Designing a minibinder against ribonuclease VapC22

Target, ribonuclease VapC22: MIVADTHVVIWDALEPGKLSTAAKRALTQADRTDGILICEITLWEIAMLMKKKRLAVDADYQTFIDLVLQSRNYILQNLTPAIADASVNIDLGKNKDPADHIIAATAQIKGVSLISADNLIQTSLAVKTIW

Starting binder: MSSMEKAYESLTPEQRREADRLMAEARRSEDPAAGERLVRRYLLTAYVHGRGGDPEEILARLQ

Predicted starting complex, target first:
């Protein structure tokens, strides 16, 4: 089991060539075994990226996200009190993005690796990353 | 209409034939659930990128 950050979910759906070899292997392996954790905050981030035209998809949001969620063995992870508490205490260095903190805290609480291309997250001692 | 039906109905006849072939293969496979997710990845790719692209180009994007 692994956690995918928001960019990994987007790239796997739209531009899998941007994924590293290790990220592709981890997604394929988790898809066939225990699944890929996706935080509910990722659903909101994708909606905001589409609203702001930072993510161009030739489909409405609801159709797009429904297809994405059915394309992989994704497991939606809610924001629990434990994850919320961990998210405000996790040290990601200069990364101050609340969504990244919630996603990294999810990996920390679940005791699993996070697939992320973010250099600040990769260098943090708080979570194990795959890239 | 479901999101999968919308995606399937947006396909060209050639793209639909390949989707049907992939689904039949998935249902015969050792892991039908994983095979069906591959079909859904094909449908997603065809729906958002593959406007009139042939099935081979769509499948190449999944690699």

All structures and changes in binding described here come from computation, not from measurement.

The starting binder serves as the reference, and the first variant swaps its Arg40 to Gln, Arg41 to Lys and Leu44 to Glu, all in helix 3. Arg40 rests on the target's Gln70, Arg41 forms a salt bridge with target Asp12, and Leu44 nestles among target Ala13, Phe64, Leu67 and Val68. Predicted affinity decreases sharply, and the model cannot place the binder reliably. Burying a carboxylate in that nonpolar patch is the likeliest cost, though the swaps cannot be separated.

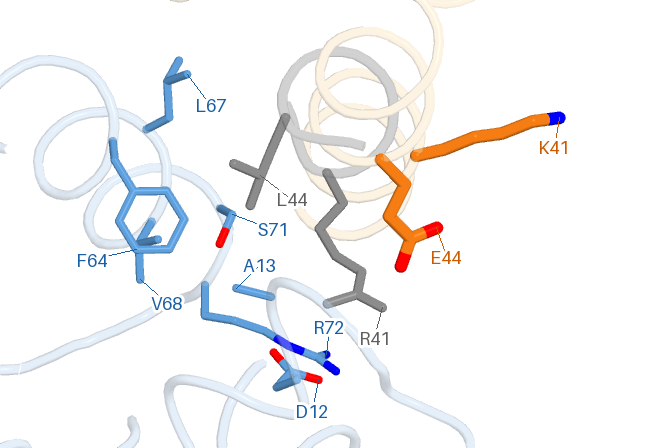
Arg41 to Lys and Leu44 to Glu, overlaid on the reference pose near target Asp12, Phe64 and Leu67, with old side chains gray, new ones orange and target residues blue. These views use one predicted model apiece and draw its polar contacts as dashes; the text goes by what most predictions agree on, which may be fewer bonds.

Next come Ser3 to Val, Arg37 to Met and Arg41 to His. Ser3, in helix 1, hydrogen-bonds to target Asp66. Arg37, in helix 3, grips target Asp31 through a salt bridge and a backbone hydrogen bond, while Arg41 pairs with target Asp12. By the model, this variant is far less likely to bind. No dependable complex emerges, plausibly because both salt bridges go at once.

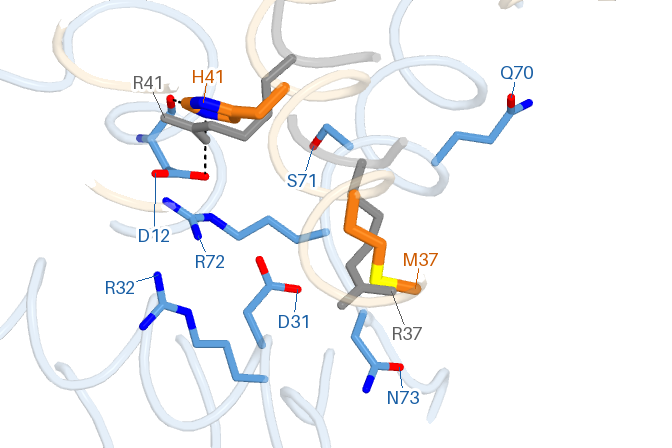
Arg37 to Met and Arg41 to His, with target Asp12, Asp31 and Arg72.

Another variant combines Met4 to Ile, Arg37 to Ala and Leu44 to Phe. Met4 lies against target Leu67 and Gln70, Arg37 holds target Asp31, and Leu44 occupies the nonpolar patch. The predicted effect is strongly negative, leaving the binding mode uncertain. Alanine cannot replace arginine's polar bonds, and phenylalanine may crowd the patch.

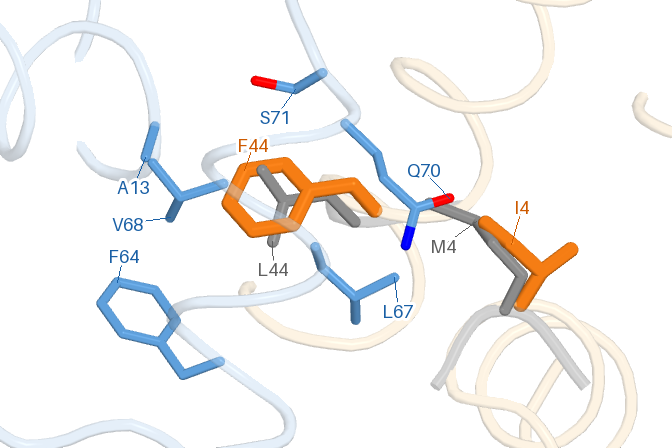
Leu44 to Phe and Met4 to Ile, with target Phe64, Leu67 and Gln70.

Arg37 to Glu is then paired with Tyr47 to Phe, changing the partner of target Asp31 and a helix 3 ring that covers target Ala59, Thr63 and Leu67. The variant is far inferior by the score and has no reliable placement. Tyr47 loses only a hydroxyl, so suspicion falls on the charge reversal facing Asp31.

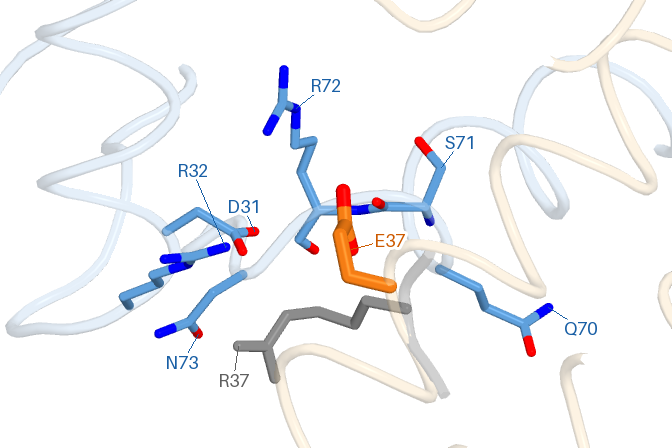
Arg37 to Glu, overlaid on the reference pose near target Asp31 and Arg72.

Arg41 to Ile comes with Val48 to Glu. Besides pairing with target Asp12, Arg41 leans on target Ser71 and Arg72; Val48, further along helix 3, touches target Leu14, Val57 and Phe64. Predicted affinity decreases greatly, with no convincing complex. Either the missing salt bridge or a charge among hydrophobic neighbours could be responsible.

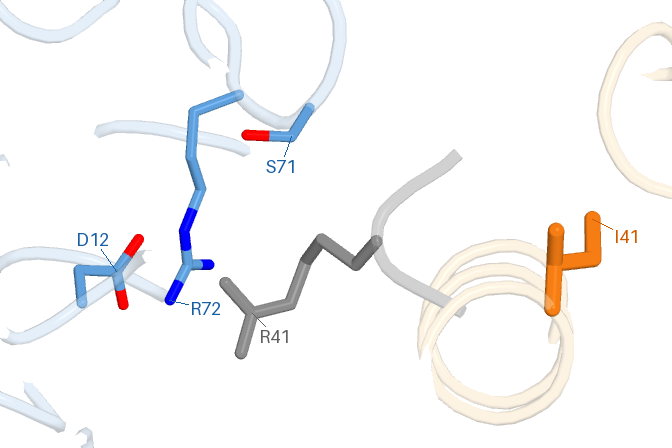
Arg41 to Ile, overlaid on the reference pose near target Asp12, Ser71 and Arg72.

The next swaps are Arg37 to His, opposite target Asp31, and Arg61 to Asp, where helix 4 grazes target Pro16. The predicted effect is large and negative. Asp61 settles against Pro16, but His37 only brushes target Asp31 and Ser71, and the binder's Ser3, Arg40 and Val48 lose some packing. Shorter and mostly neutral, histidine probably cannot stand in for arginine.

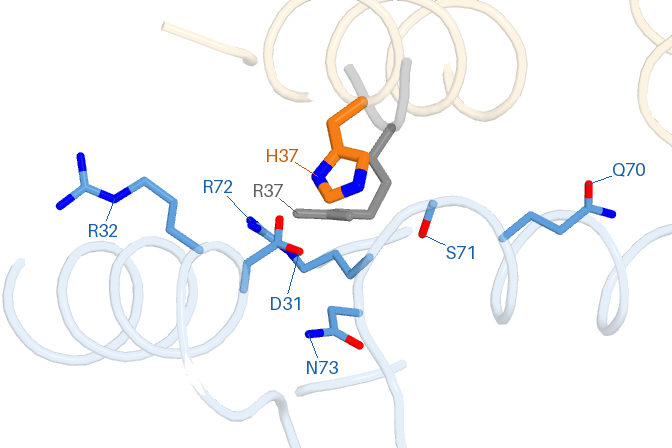
Arg37 to His, with target Asp31, Ser71 and Arg72.

Val48 to Ala, on its own, trims the side chain that meets target Leu14, Val57 and Phe64. This variant is inferior by the score. Ala48 keeps Phe64 and gains a backbone hydrogen bond to target Asp58, but that apparently fails to repay the hydrophobic contact lost with Leu14 and Val57.

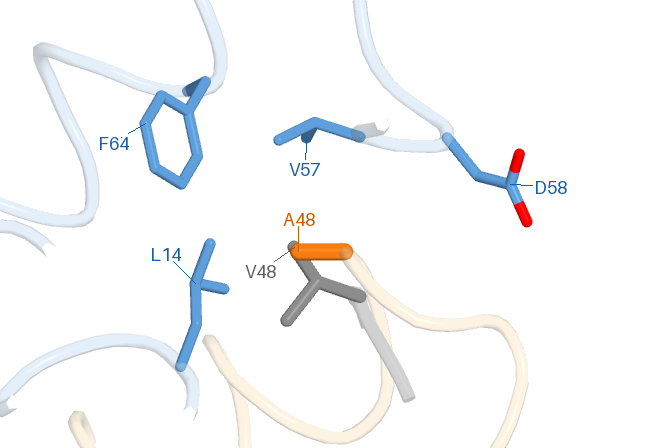
Val48 to Ala, with target Leu14, Val57, Asp58 and Phe64.

Thr45 to Met changes a helix 3 residue that has no consistent contact with the target. Predicted affinity increases, and this variant becomes the reference. Met45 reaches target Leu14 and Pro16, so its long, flexible side chain probably buries nonpolar surface that threonine leaves uncovered.

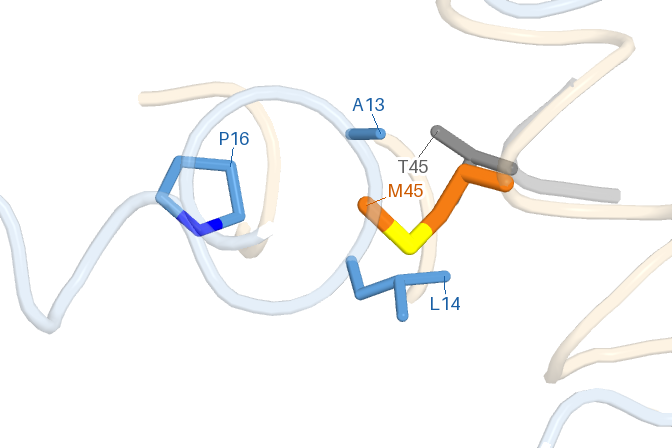
Thr45 to Met, with target Ala13, Leu14 and Pro16.

With Met45 in place, Ser3 to Ala is combined with His49 to Asn. Ser3 bonds to target Asp66, and His49 lies on target Leu14 and hydrogen-bonds to its backbone. Predicted affinity is essentially unchanged, so the reference stays. Asn49 preserves the backbone bond, while Ala3 keeps target Thr63 and Leu67 but releases Asp66. The binder's Arg41 gains a bond to the backbone of target Asp12, and its Arg51 lets go of target Asp58. The Ser3 hydrogen bond seems dispensable here.

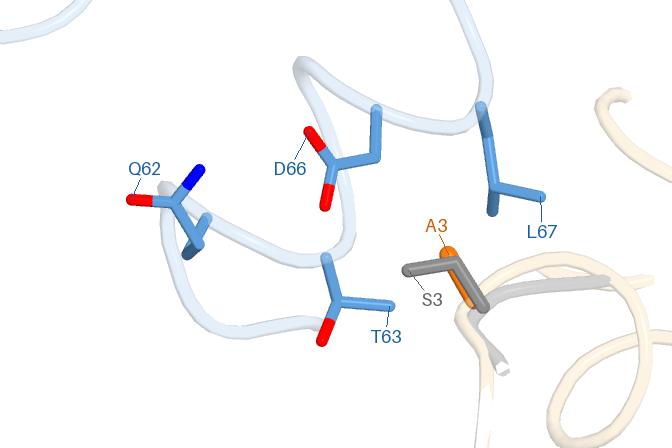
Ser3 to Ala, with target Thr63, Asp66 and Leu67.

The following variant makes the swaps Met4 to Phe, Arg40 to Tyr and His49 to Ile. Met4 touches target Leu67 and Gln70, Arg40 touches Gln70 too, and His49 bonds to target Leu14. The model finds it more likely to bind, and all three swaps enter the reference. Tyr40 spreads across target Leu67, Gln70 and Ser71, whereas Phe4 only skims Leu67 and Ile49 makes no lasting contact. The binder's Lys6 now meets target Thr63, and its Val48 leaves target Val57 and Phe64. The broad tyrosine ring is the most plausible source of the gain, though it is not tested alone.

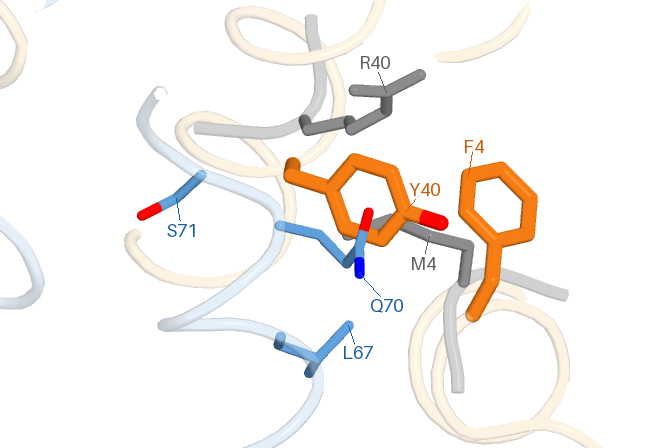
Arg40 to Tyr and Met4 to Phe, with target Leu67, Gln70 and Ser71.

Tyr47 to Glu is now tried with Val48 to Ala. In this reference, Tyr47 rests on target Ala59 and Leu67, and Val48 on target Leu14. The predicted effect is positive, and both swaps are carried forward. Glu47 lies against target Val57 and hydrogen-bonds to the backbone of target Asp58 and Ala59; those amides appear to suit a carboxylate despite the nearby charge of Asp58. The binder's Arg41 loses its salt bridge to target Asp12, and its Gln63 a bond to target Lys24. Ala48 keeps Leu14, so a swap that was unfavorable earlier may cost little now that valine has less packing to lose.

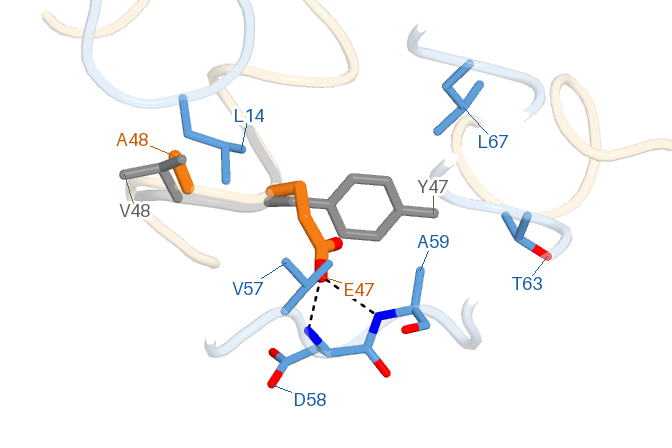
Tyr47 to Glu and Val48 to Ala, with target Leu14, Val57, Asp58 and Ala59.

Tyr40 to Leu and Met45 to Asp alter the ring on target Leu67, Gln70 and Ser71 and the side chain on target Leu14 and Pro16. Predicted affinity decreases steeply, and the model settles on no clear arrangement. Aspartate is short and charged, probably a poor match for methionine's nonpolar site, and leucine may cover less than tyrosine.

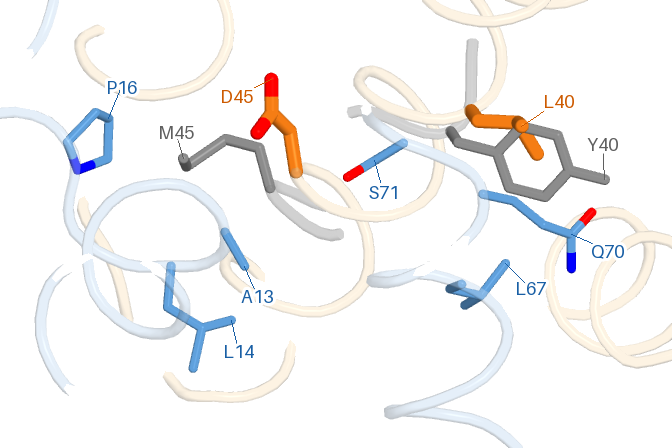
Tyr40 to Leu and Met45 to Asp, with target Leu14, Pro16, Leu67 and Gln70.

Leu44 to Phe is next made alone, in the patch formed by target Ala13, Phe64, Leu67 and Val68. The result is far inferior by the score, without a trustworthy complex. Both residues are hydrophobic, which suggests that shape matters: a rigid ring may not fit where branched leucine does.

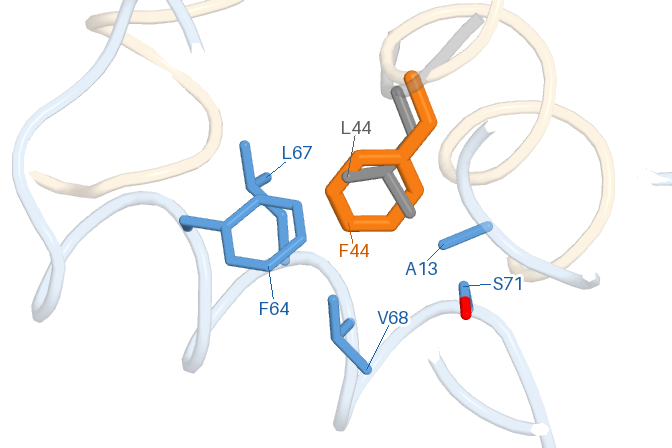
Leu44 to Phe, with target Ala13, Phe64, Leu67 and Val68.

Ala48 to Ile enlarges a side chain touching target Leu14. By the model, the binder becomes less likely to bind. Ile48 reaches nothing beyond Leu14, and the binder's Glu47 loses its packing on target Val57. The extra bulk may disturb the glutamate's seating, which would make the best size at position 48 depend on its neighbours.

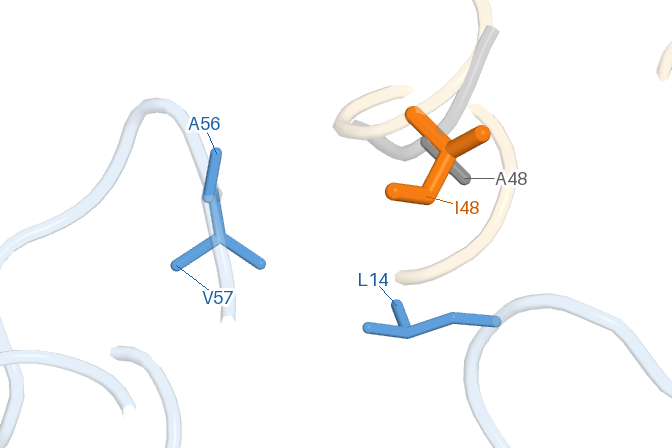
Ala48 to Ile, with target Leu14, Ala56 and Val57.

Ser3 to Leu, Ala7 to Pro and Tyr40 to Phe come together. Ser3 contacts target Thr63 and Asp66, Ala7 sits on target Leu67, and Tyr40 spans target Leu67, Gln70 and Ser71. The predicted effect is severely negative, and the binder's position becomes uncertain. Proline may well disrupt helix 1, so this says little about the tyrosine hydroxyl.

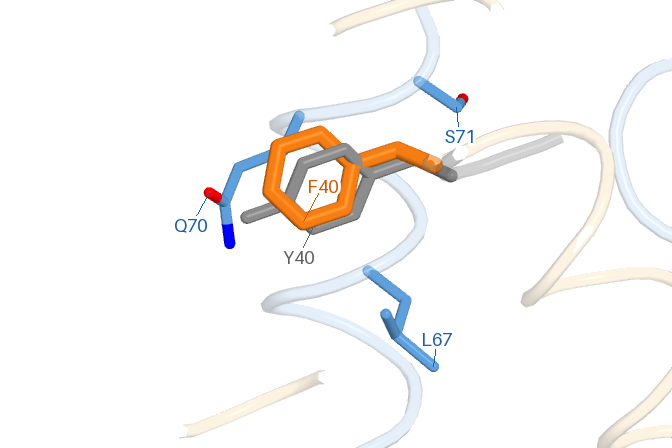
Tyr40 to Phe, with target Leu67, Gln70 and Ser71.

Arg37 to Tyr singles out the residue that bonds to target Asp31 and lies along target Ser71, Arg72 and Asn73. Predicted affinity decreases drastically, with no credible complex. Tyrosine offers bulk and a hydroxyl but no positive charge, so the pairing with Asp31 looks central.

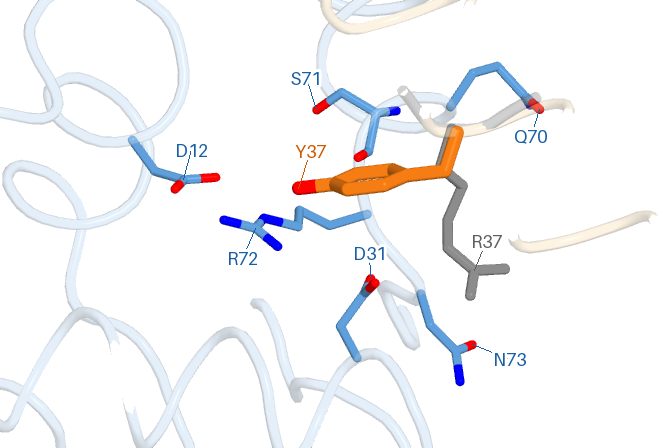
Arg37 to Tyr, overlaid on the reference pose near target Asp31, Arg72 and Asn73.

Another variant carries Arg41 to Lys, Arg61 to Gln and Gln63 to Phe. Arg41 leans on target Ser71 and Arg72, while Arg61 and the binder's terminal Gln63 merely graze target Pro16 and Lys24, respectively. It is much less likely to bind, by the model, which cannot place it securely. The contacts do not explain so large a drop, since lysine keeps the charge and the other positions are peripheral.

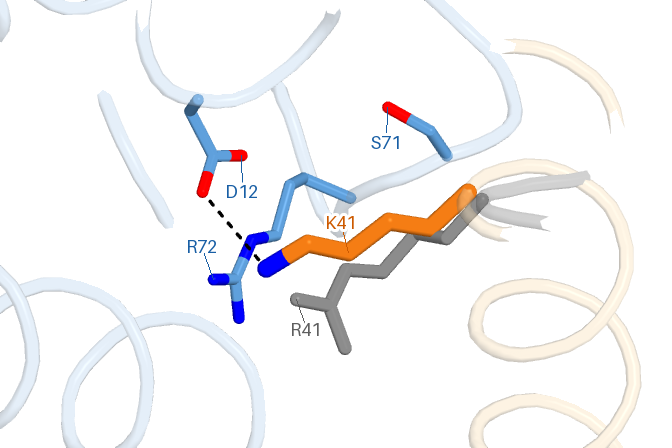
Arg41 to Lys, with target Asp12, Ser71 and Arg72.

Leu44 to Trp puts a larger ring where leucine meets target Ala13, Phe64, Leu67 and Val68. The predicted effect is heavily negative, and no reliable binding mode remains. As with phenylalanine, the site seems too tight for an aromatic side chain.

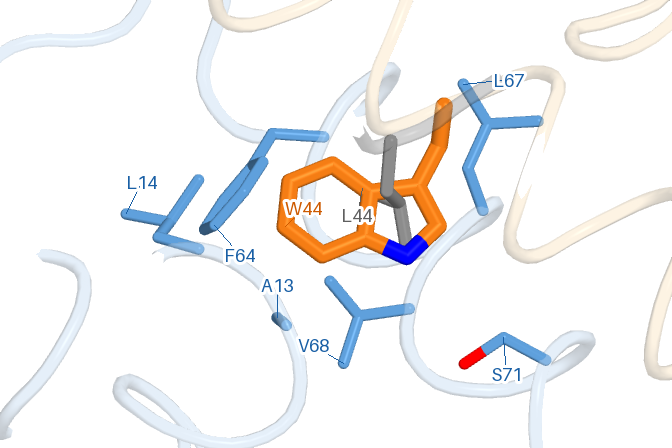
Leu44 to Trp, with target Ala13, Phe64, Leu67 and Val68.

Lys6 to Arg is paired with Arg37 to Met, the former residue resting on target Thr63 and the latter bonded to target Asp31. This variant is far inferior by the score and yields no well-defined complex. The swap at position 6 is conservative, so the likelier cause is that methionine has length but cannot make arginine's polar bonds.

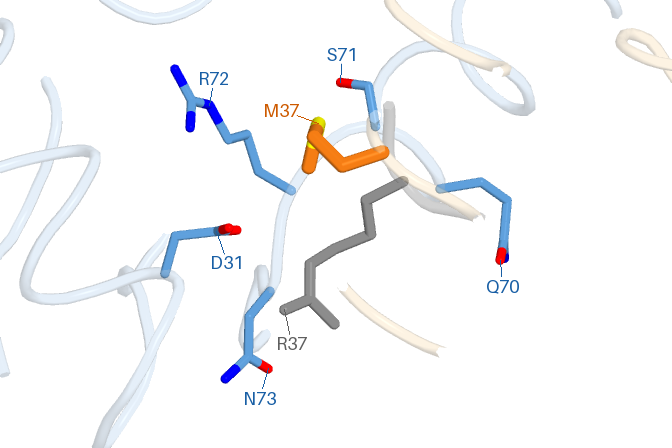
Arg37 to Met, overlaid on the reference pose near target Asp31, Ser71 and Arg72.

The best design overall carries Met4 to Phe, Arg40 to Tyr, Thr45 to Met, Tyr47 to Glu, Val48 to Ala and His49 to Ile. It is far superior to the start by the score, and its interface is predicted with confidence.

Final binder: MSSFEKAYESLTPEQRREADRLMAEARRSEDPAAGERLVYRYLLMAEAIGRGGDPEEILARLQ

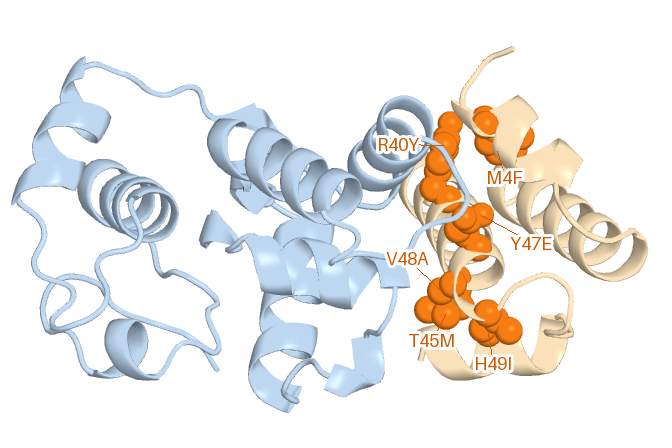
The final complex, with the target pale blue, the binder pale orange and side chains that differ from the start as orange spheres.

Against VapC22, the predictions favor an interface carried by the binder's helix 3, with arginine at 37 pairing with target Asp31 and leucine at 44 fitting among target Ala13, Phe64, Leu67 and Val68. They favor a long nonpolar side chain at 45 for target Leu14 and Pro16. On evidence from combined swaps, they also favor tyrosine at 40 across target Leu67, Gln70 and Ser71, and glutamate at 47 against the backbone of target Asp58 and Ala59, with a small neighbour at 48. Arg41 is safest kept, though it is never swapped alone, and Ser3, Lys6 and Ala7 add supporting contacts from helix 1. The predictions argue against replacing Arg37, against aromatic rings at 44 and, less directly, against acidic side chains at 44, 45 or 48 and proline in helix 1.